Q: The target is an archaeal Rieske domain-containing protein: MPLFRVARKDEIPIGRGKQFRISGKDIAVFNVNGNYYATEAYCRHQDAPLADGTLYGEVVECFMHRWHYNVKDGRLLDHIKGVRLETYRVEVRGDEIYVEL

The starting nanobody is: QVQLQESGGGLVQPGSSLRLSCAASGFSDEDYLMHWVRQAPGKGPEWVSIINAEEDFTNYATSVKGRFSISRDNPSKTLYLQMNSLRPEDSAVYYCARKGSRDDGEPSGRKPRDYRGQGTQVTVSS

A model of the two together, with the target as the first chain:
């Protein structure tokens, strides 16, 4: 599967996320203490952009209805069982972030 | 009526342990995450730890990882924070917290209500 260059590391501060449109797909990339994780961009409830959510360690809280996802594996951690975001492999090369779509 | 009540704080010396408790009541759903948040004088709130209802996921702020342990007892609706190897920088008011649901009963356009108690003071000083 191809790797796409997404951003430089410093474009996503620690404890923050940022949304990107890459190869026709919207993704969110989160910086968790220097480790980068990538998910589909939108909350499964009502499509709020997850990159604008609050990070609690490896957990992103959607701002609209406070759904909580583990950004490493996409698991929804509350409300209903069995929901999981798509996640994408992240590779850092030097100062550049790549995502495998 | 939703209530969260923290307890177990105190004045202790560096290296000591404390166990905080949070009694929760009045919530109508059971599948929720619980948090510990702390606030030192003159500083903004700092998230400390989170645990899910199934107790198979926990996470910690880097400043406390390896020293603090979160747990919960769902039958008694009680949240705990075991704090070991306490340091002066851990001094703060500690709050347990839960985010509210917006499915029903809230005016359109409002953010979900946050619930937290009055807090319990932890002071680590020689």
């Amino acid at each position: 599967m191809p790797l796409f260059r997404v951003a430089r590391k410093d474009e996503i501060p620690i404890g923050r996320g940022k949304q990107f449109r890459i190869s026709g797909k919207d993704i969110a990339v989160f910086n968790v203490n220097g480790n980068y994780y990538a998910t589909e961009a939108y909350c499964r409830h009502q499509d709020a952009p997850l990159a604008d959510g609050t990070l609690y360690g490896e957990v992103v809280e959607c701002f609209m209805h406070r759904w909580h996802y583990n950004v490493k594996d996409g698991r929804l951690l509350d409300h209903i069982k069995g929901v999981r975001l798509e996640t994408y492999r992240v590779e850092v090369r030097g100062d550049e972030i790549y995502v495998e779509l | 009526q939703v209530q969260l009540q923290e307890s177990g704080g105190g004045l202790v010396q560096p290296g000591s342990s404390l166990r905080l408790s949070c009694a929760a009541s009045g919530f109508s759903d059971e599948d929720y995450l619980m948090h510990w948040v702390r606030q030192a004088p003159g500083k903004g709130p700092e998230w400390v730890s989170i645990i899910n209802a199934e107790e198979d996921f926990t996470n910690y702020a880097t400043s406390v990882k390896g020293r603090f342990s979160i747990s919960r007892d769902n039958p008694s609706k009680t949240l705990y924070l075991q704090m070991n190897s306490l340091r002066p920088e851990d001094s703060a008011v500690y709050y347990c917290a839960r985010k509210g649901s917006r499915d029903d009963g809230e005016p359109s356009g409002r953010k979900p209500r946050d619930y937290r108690g009055q807090g319990t003071q932890v002071t680590v000083s020689s």

A: The structures and binding effects here are all predictions and may be mistaken.

Q: Numbering each chain sequentially, what does the binder change K99→P in CDR3 do?

A: Predicted affinity rises, and this becomes the working design. Lysine hydrogen-bonds to target Y56 but sits near the positive target R66. Proline gives up that bond and rests against R66, so relief of charge repulsion probably contributes.

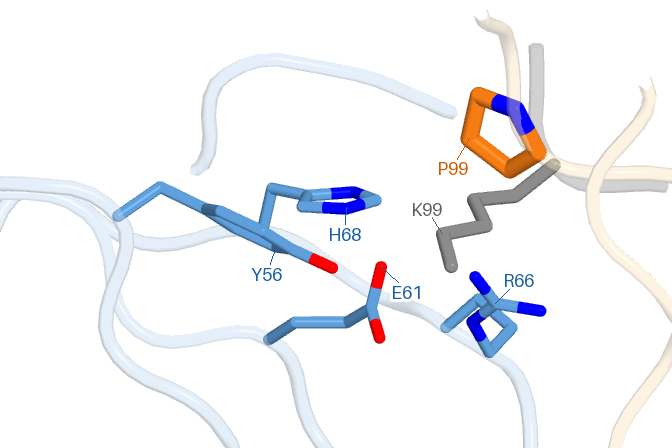
K99→P beside target Y56, E61, R66 and H68, with the old side chain gray, the new one orange and target residues blue. Throughout, dashed lines are the polar contacts of just the one model drawn; some don't hold up in repeat predictions, and the text doesn't count them.

Q: What about N59→E/R113→D, in CDR2 and CDR3?

A: Predicted affinity holds level, so neither is kept. Binder N59 hydrogen-bonds to target E58, including its backbone, whereas glutamate lies against target G57 and brings a like charge near E58. Binder position 113 only grazes target R66 either way. These contacts don't explain why nothing is lost overall.

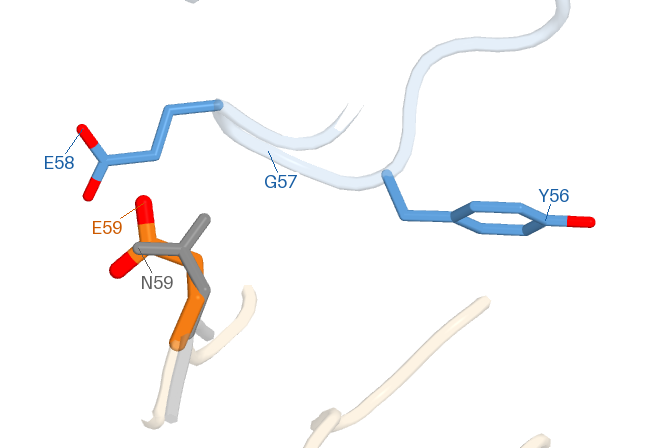
N59→E with target Y56, G57 and E58.

Q: And P112→R in CDR3?

A: The predicted effect is negative. Proline lies against target R66 and hydrogen-bonds to it through the backbone. Arginine instead touches target H65 and bonds to its backbone, but puts positive charge beside R66. Binder E54 also loses its salt bridge to target K81. Either cost could matter.

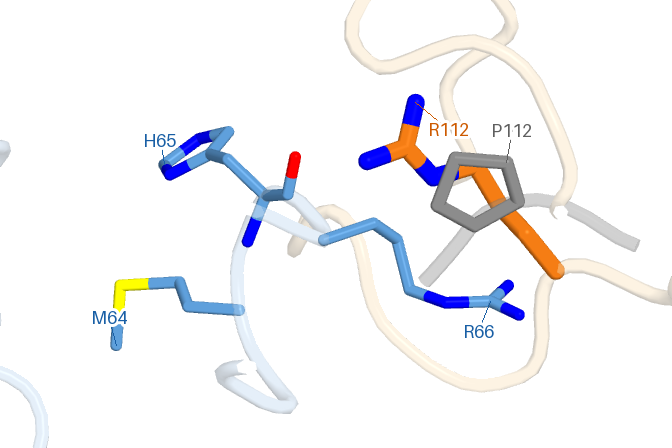
P112→R near target M64, H65 and R66.

Q: What does the opposite charge, P112→D, do there?

A: The predicted effect is neutral, and proline stays. Aspartate loses the contacts with target R66 and finds no lasting replacement, suggesting that those contacts are dispensable.

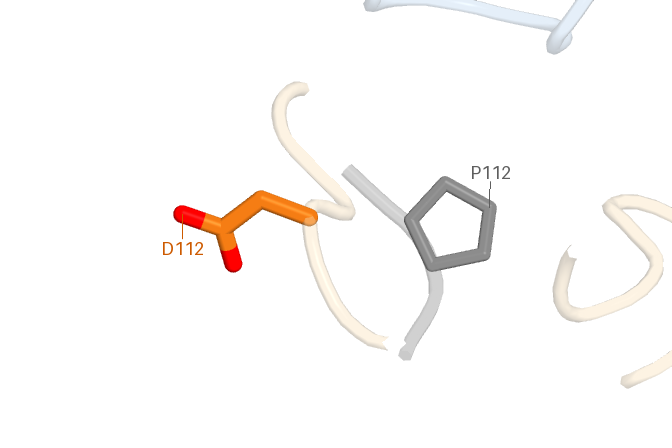
P112→D, with the old binder laid onto the new pose.

Q: How does N52→Y in CDR2 fare?

A: Predicted affinity falls sharply. Asparagine only brushes target R75 and L77, and with tyrosine the binder has no reliable modelled placement. There may be too little room for a ring.

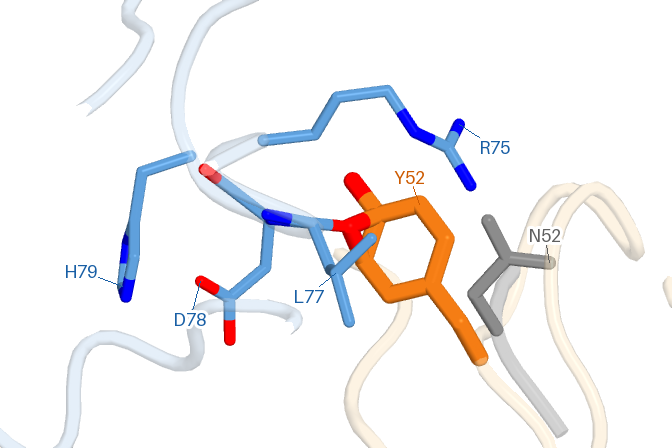
N52→Y among target R75, L77, D78 and H79.

Q: What about L33→E in CDR1?

A: The predicted effect is strongly negative. Leucine nestles against target H68 and D78, while the variant yields no trustworthy complex. Replacing a hydrophobic contact with an acid beside D78 is probably costly.

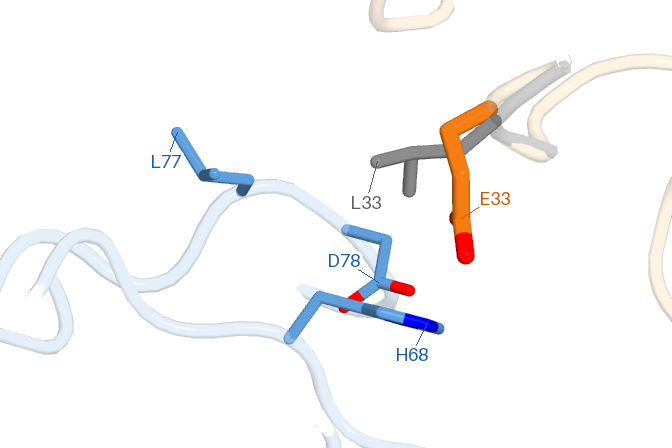
L33→E laid onto the earlier design's pose, with target H68, L77 and D78.

Q: And N52→D/D56→K, both in CDR2?

A: Predicted affinity falls steeply. Binder N52 lightly touches target R75 and L77, and binder D56 forms a salt bridge with R75. With both changed, the binding arrangement is uncertain, and this pair alone cannot assign blame.

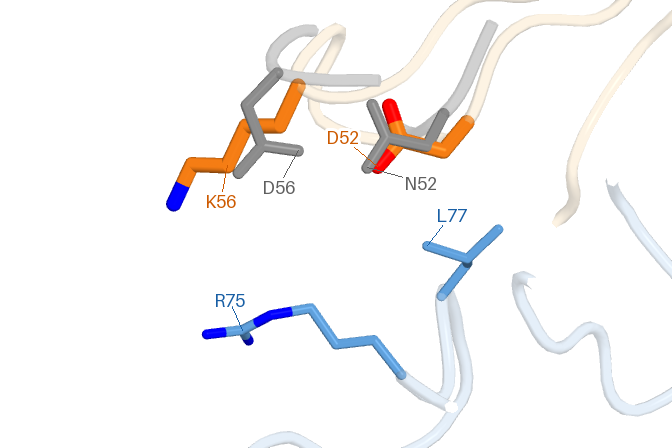
N52→D/D56→K beside target R75 and L77.

Q: What does D56→K do by itself?

A: Again the predicted effect is strongly negative, with no dependable placement. Lysine would replace the attraction to target R75 with repulsion. This change suffices for a large loss, leaving the effect of N52→D unknown.

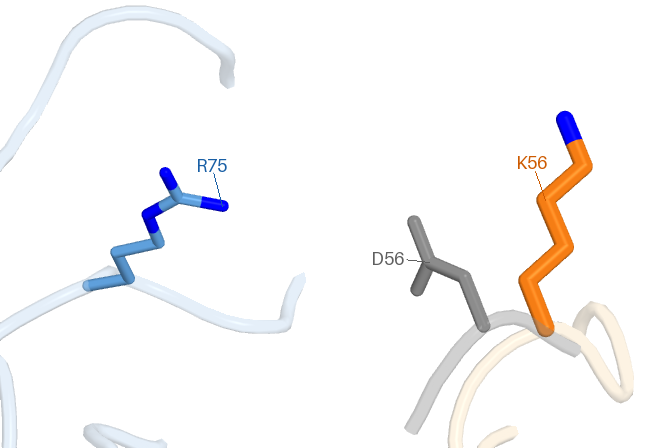
D56→K beside target R75.

Q: How about D31→H/D56→R, in CDR1 and CDR2?

A: There is a large fall in predicted affinity, and no convincing complex emerges. Binder D31 only skims target H79, so reversing the charge opposite target R75 is the likelier cause, as with lysine. The histidine's part isn't isolated.

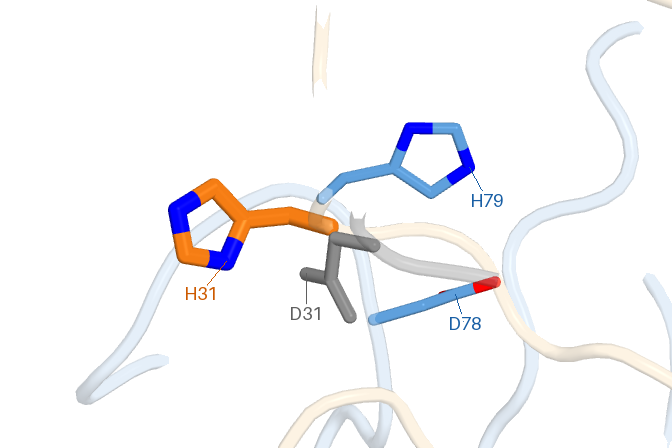
D31→H near target D78 and H79.

Q: Back in CDR3, what does P99→Q do?

A: Predicted affinity falls, so proline stays. Both residues rest against target R66, and the contacts don't explain the gap. Since glutamine is also uncharged, proline may offer something beyond removing lysine's charge, perhaps a stiffer loop.

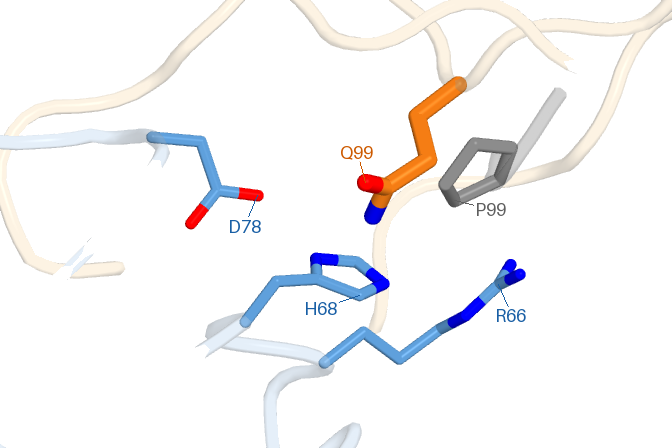
P99→Q with target R66, H68 and D78.

Q: What about D31→K/F57→Y, in CDR1 and CDR2?

A: Together their predicted effect is negative. Binder position 31 goes from skimming target H79 to bonding with it through the backbone. Tyrosine keeps phenylalanine's contacts with target V59 and L77, leaves target N70 and hydrogen-bonds to target E58. However, binder N59 loses its hydrogen bonds to E58, and binder E54 its bridge to target K81. The new bonds may not repay those losses.

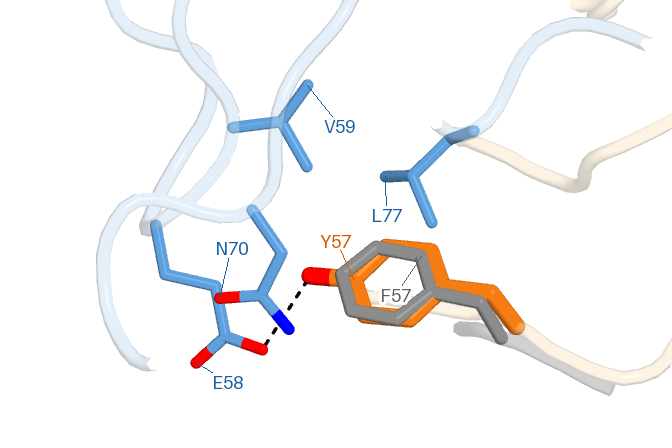
F57→Y among target E58, V59, N70 and L77.

Q: And I50→V in CDR2?

A: Predicted affinity is essentially unchanged, and isoleucine stays. It leans on target Y56, while the shorter valine just reaches target V59. Binder P99 gains contact with target H68 as binder L33 loses target D78, possibly an even trade.

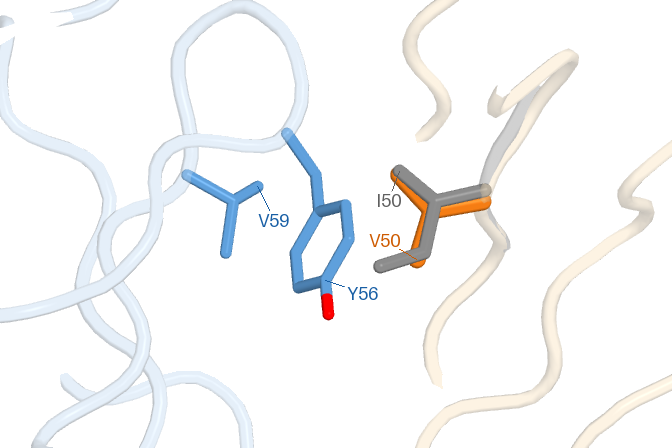
I50→V beside target Y56 and V59.

Q: What happens with F57→V/R113→L, in CDR2 and CDR3?

A: The predicted effect is positive, and both join K99→P in the working design. Valine keeps target L77 but gives up target V59 and N70. Leucine settles against target Y56, whereas arginine only grazes target R66.

Elsewhere, binder I50 gains target V59, and binder R110 bonds to the backbone of target D52. Binder N59 takes over target G57 from binder W47 while losing a hydrogen bond to target E58. Extra hydrophobic cover on Y56 may help, but neither change can be credited alone.

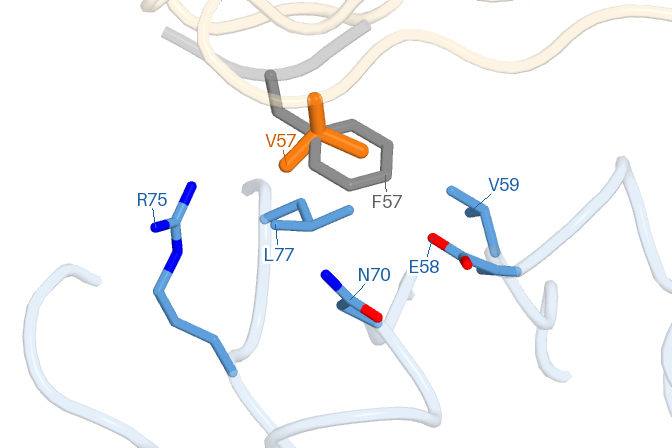
F57→V with target E58, V59, N70, R75 and L77.

Q: How does E55→G/G109→P, in the same loops, fare?

A: Predicted affinity falls a long way. Binder position 55 has no stable target contact before or after, and position 109 merely shifts a glancing touch from target F63 to R66. The contacts don't explain this, though adding or removing glycine and proline can reshape loops.

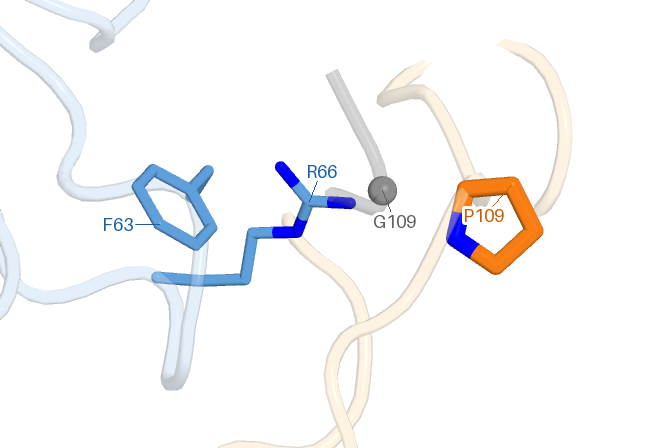
G109→P near target F63 and R66.

Q: What about L33→Y in CDR1?

A: Its predicted effect is strongly negative. Leucine fits against target H68, L77 and D78, while tyrosine leaves the binder without a credible placement. Taken with the glutamate variant, this suggests a site suited to a medium-sized nonpolar side chain.

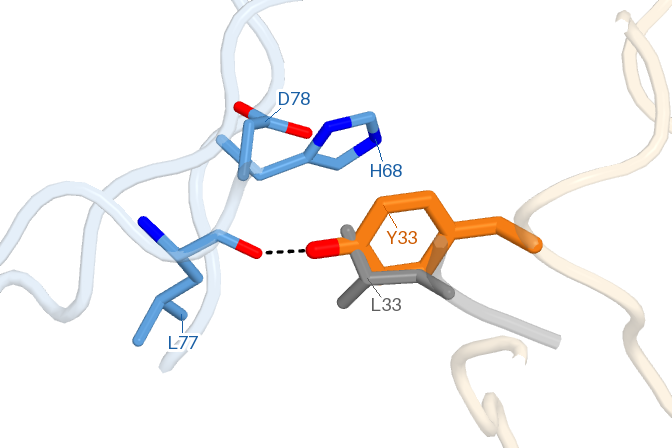
L33→Y among target H68, L77 and D78.

Q: And R102→Y in CDR3?

A: Predicted affinity rises, and the working design takes the change. Arginine makes no lasting contact, while tyrosine lies against target H65 and R66. The gain could come from that packing, from removing positive charge near R66, or both.

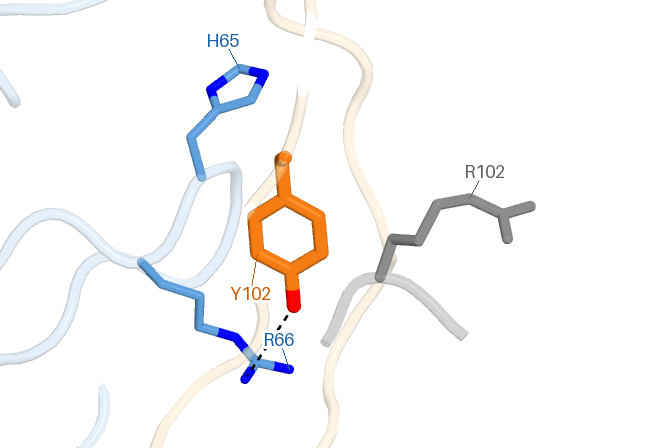
R102→Y with target H65 and R66, the old binder laid onto the new pose.

Q: What does G109→F/P112→R do in that loop?

A: The predicted effect is neutral, so neither is adopted. Binder G109 brushes target F63 and R66, and binder P112 brushes R66. Phenylalanine now presses against F63, while arginine forms a salt bridge with target E61 but remains near R66. These gains may offset the repulsion, although the working design also differs from the one in which P112→R appears alone.

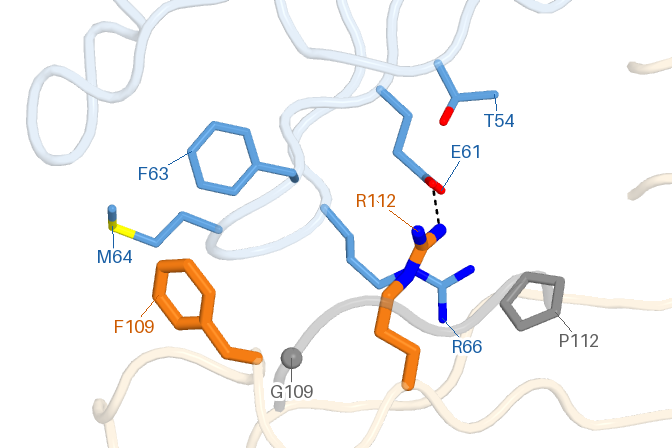
G109→F/P112→R near target E61, F63 and R66, the old binder laid onto the new pose.

Q: How about N52→Q/Y102→G, in CDR2 and CDR3?

A: Predicted affinity falls heavily. Glutamine turns asparagine's light touch on target L77 into close contact and a bond to its backbone, but glycine loses tyrosine's hold on target H65 and R66. Lost packing, a looser loop or extra bulk at binder position 52 could each be responsible.

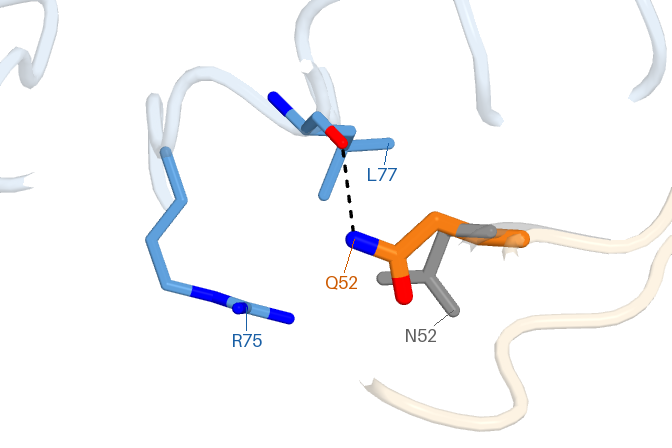
N52→Q beside target R75 and L77.

Q: And Y102→E in CDR3?

A: Predicted affinity stays about the same, and tyrosine remains. Glutamate keeps the contact with target H65 but not R66. A ring therefore seems unnecessary, and touching H65 without a positive charge may be what counts.

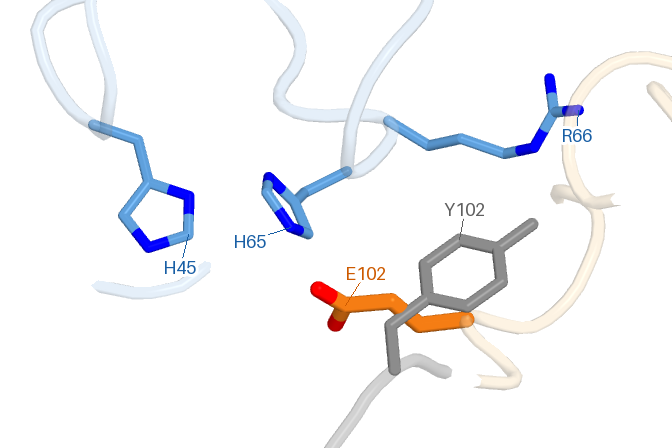
Y102→E with target H45, H65 and R66.

Q: Which design comes out best overall?

A: The one carrying F57→V/K99→P/R102→Y/R113→L. Its predicted affinity is far above the starting design's, with moderate confidence in the modelled interface.

Its sequence is: QVQLQESGGGLVQPGSSLRLSCAASGFSDEDYLMHWVRQAPGKGPEWVSIINAEEDVTNYATSVKGRFSISRDNPSKTLYLQMNSLRPEDSAVYYCARPGSYDDGEPSGRKPLDYRGQGTQVTVSS

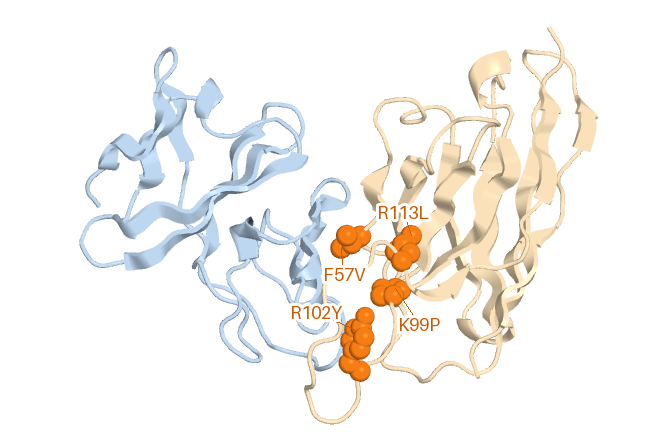
The whole final complex, with the target pale blue, the binder pale orange and side chains that differ from the start as orange spheres.

Q: What does this target want from a binder?

A: The predictions favor hydrophobic contacts bordered by matching charges. Binder L33 fits against target H68, L77 and D78, with binder V57 also on L77. Binder H35, W47 and I50 cover target Y56, though the first two are never varied. Acidic binder E54 and D56 pair with target R75, E54 also reaches target K81, and binder N59 bonds to the backbone of target E58.

In CDR3, which faces target H65, R66 and H68, they favor less positive charge: proline at 99, tyrosine or glutamate at 102, and leucine at 113 when paired with valine at 57.

They disfavor a positive residue at binder position 56, an acid or large ring at 33, tyrosine at 52, and arginine at 112 on its own. They also argue for caution with glycine and proline changes in the loops, even where those residues hardly meet the target.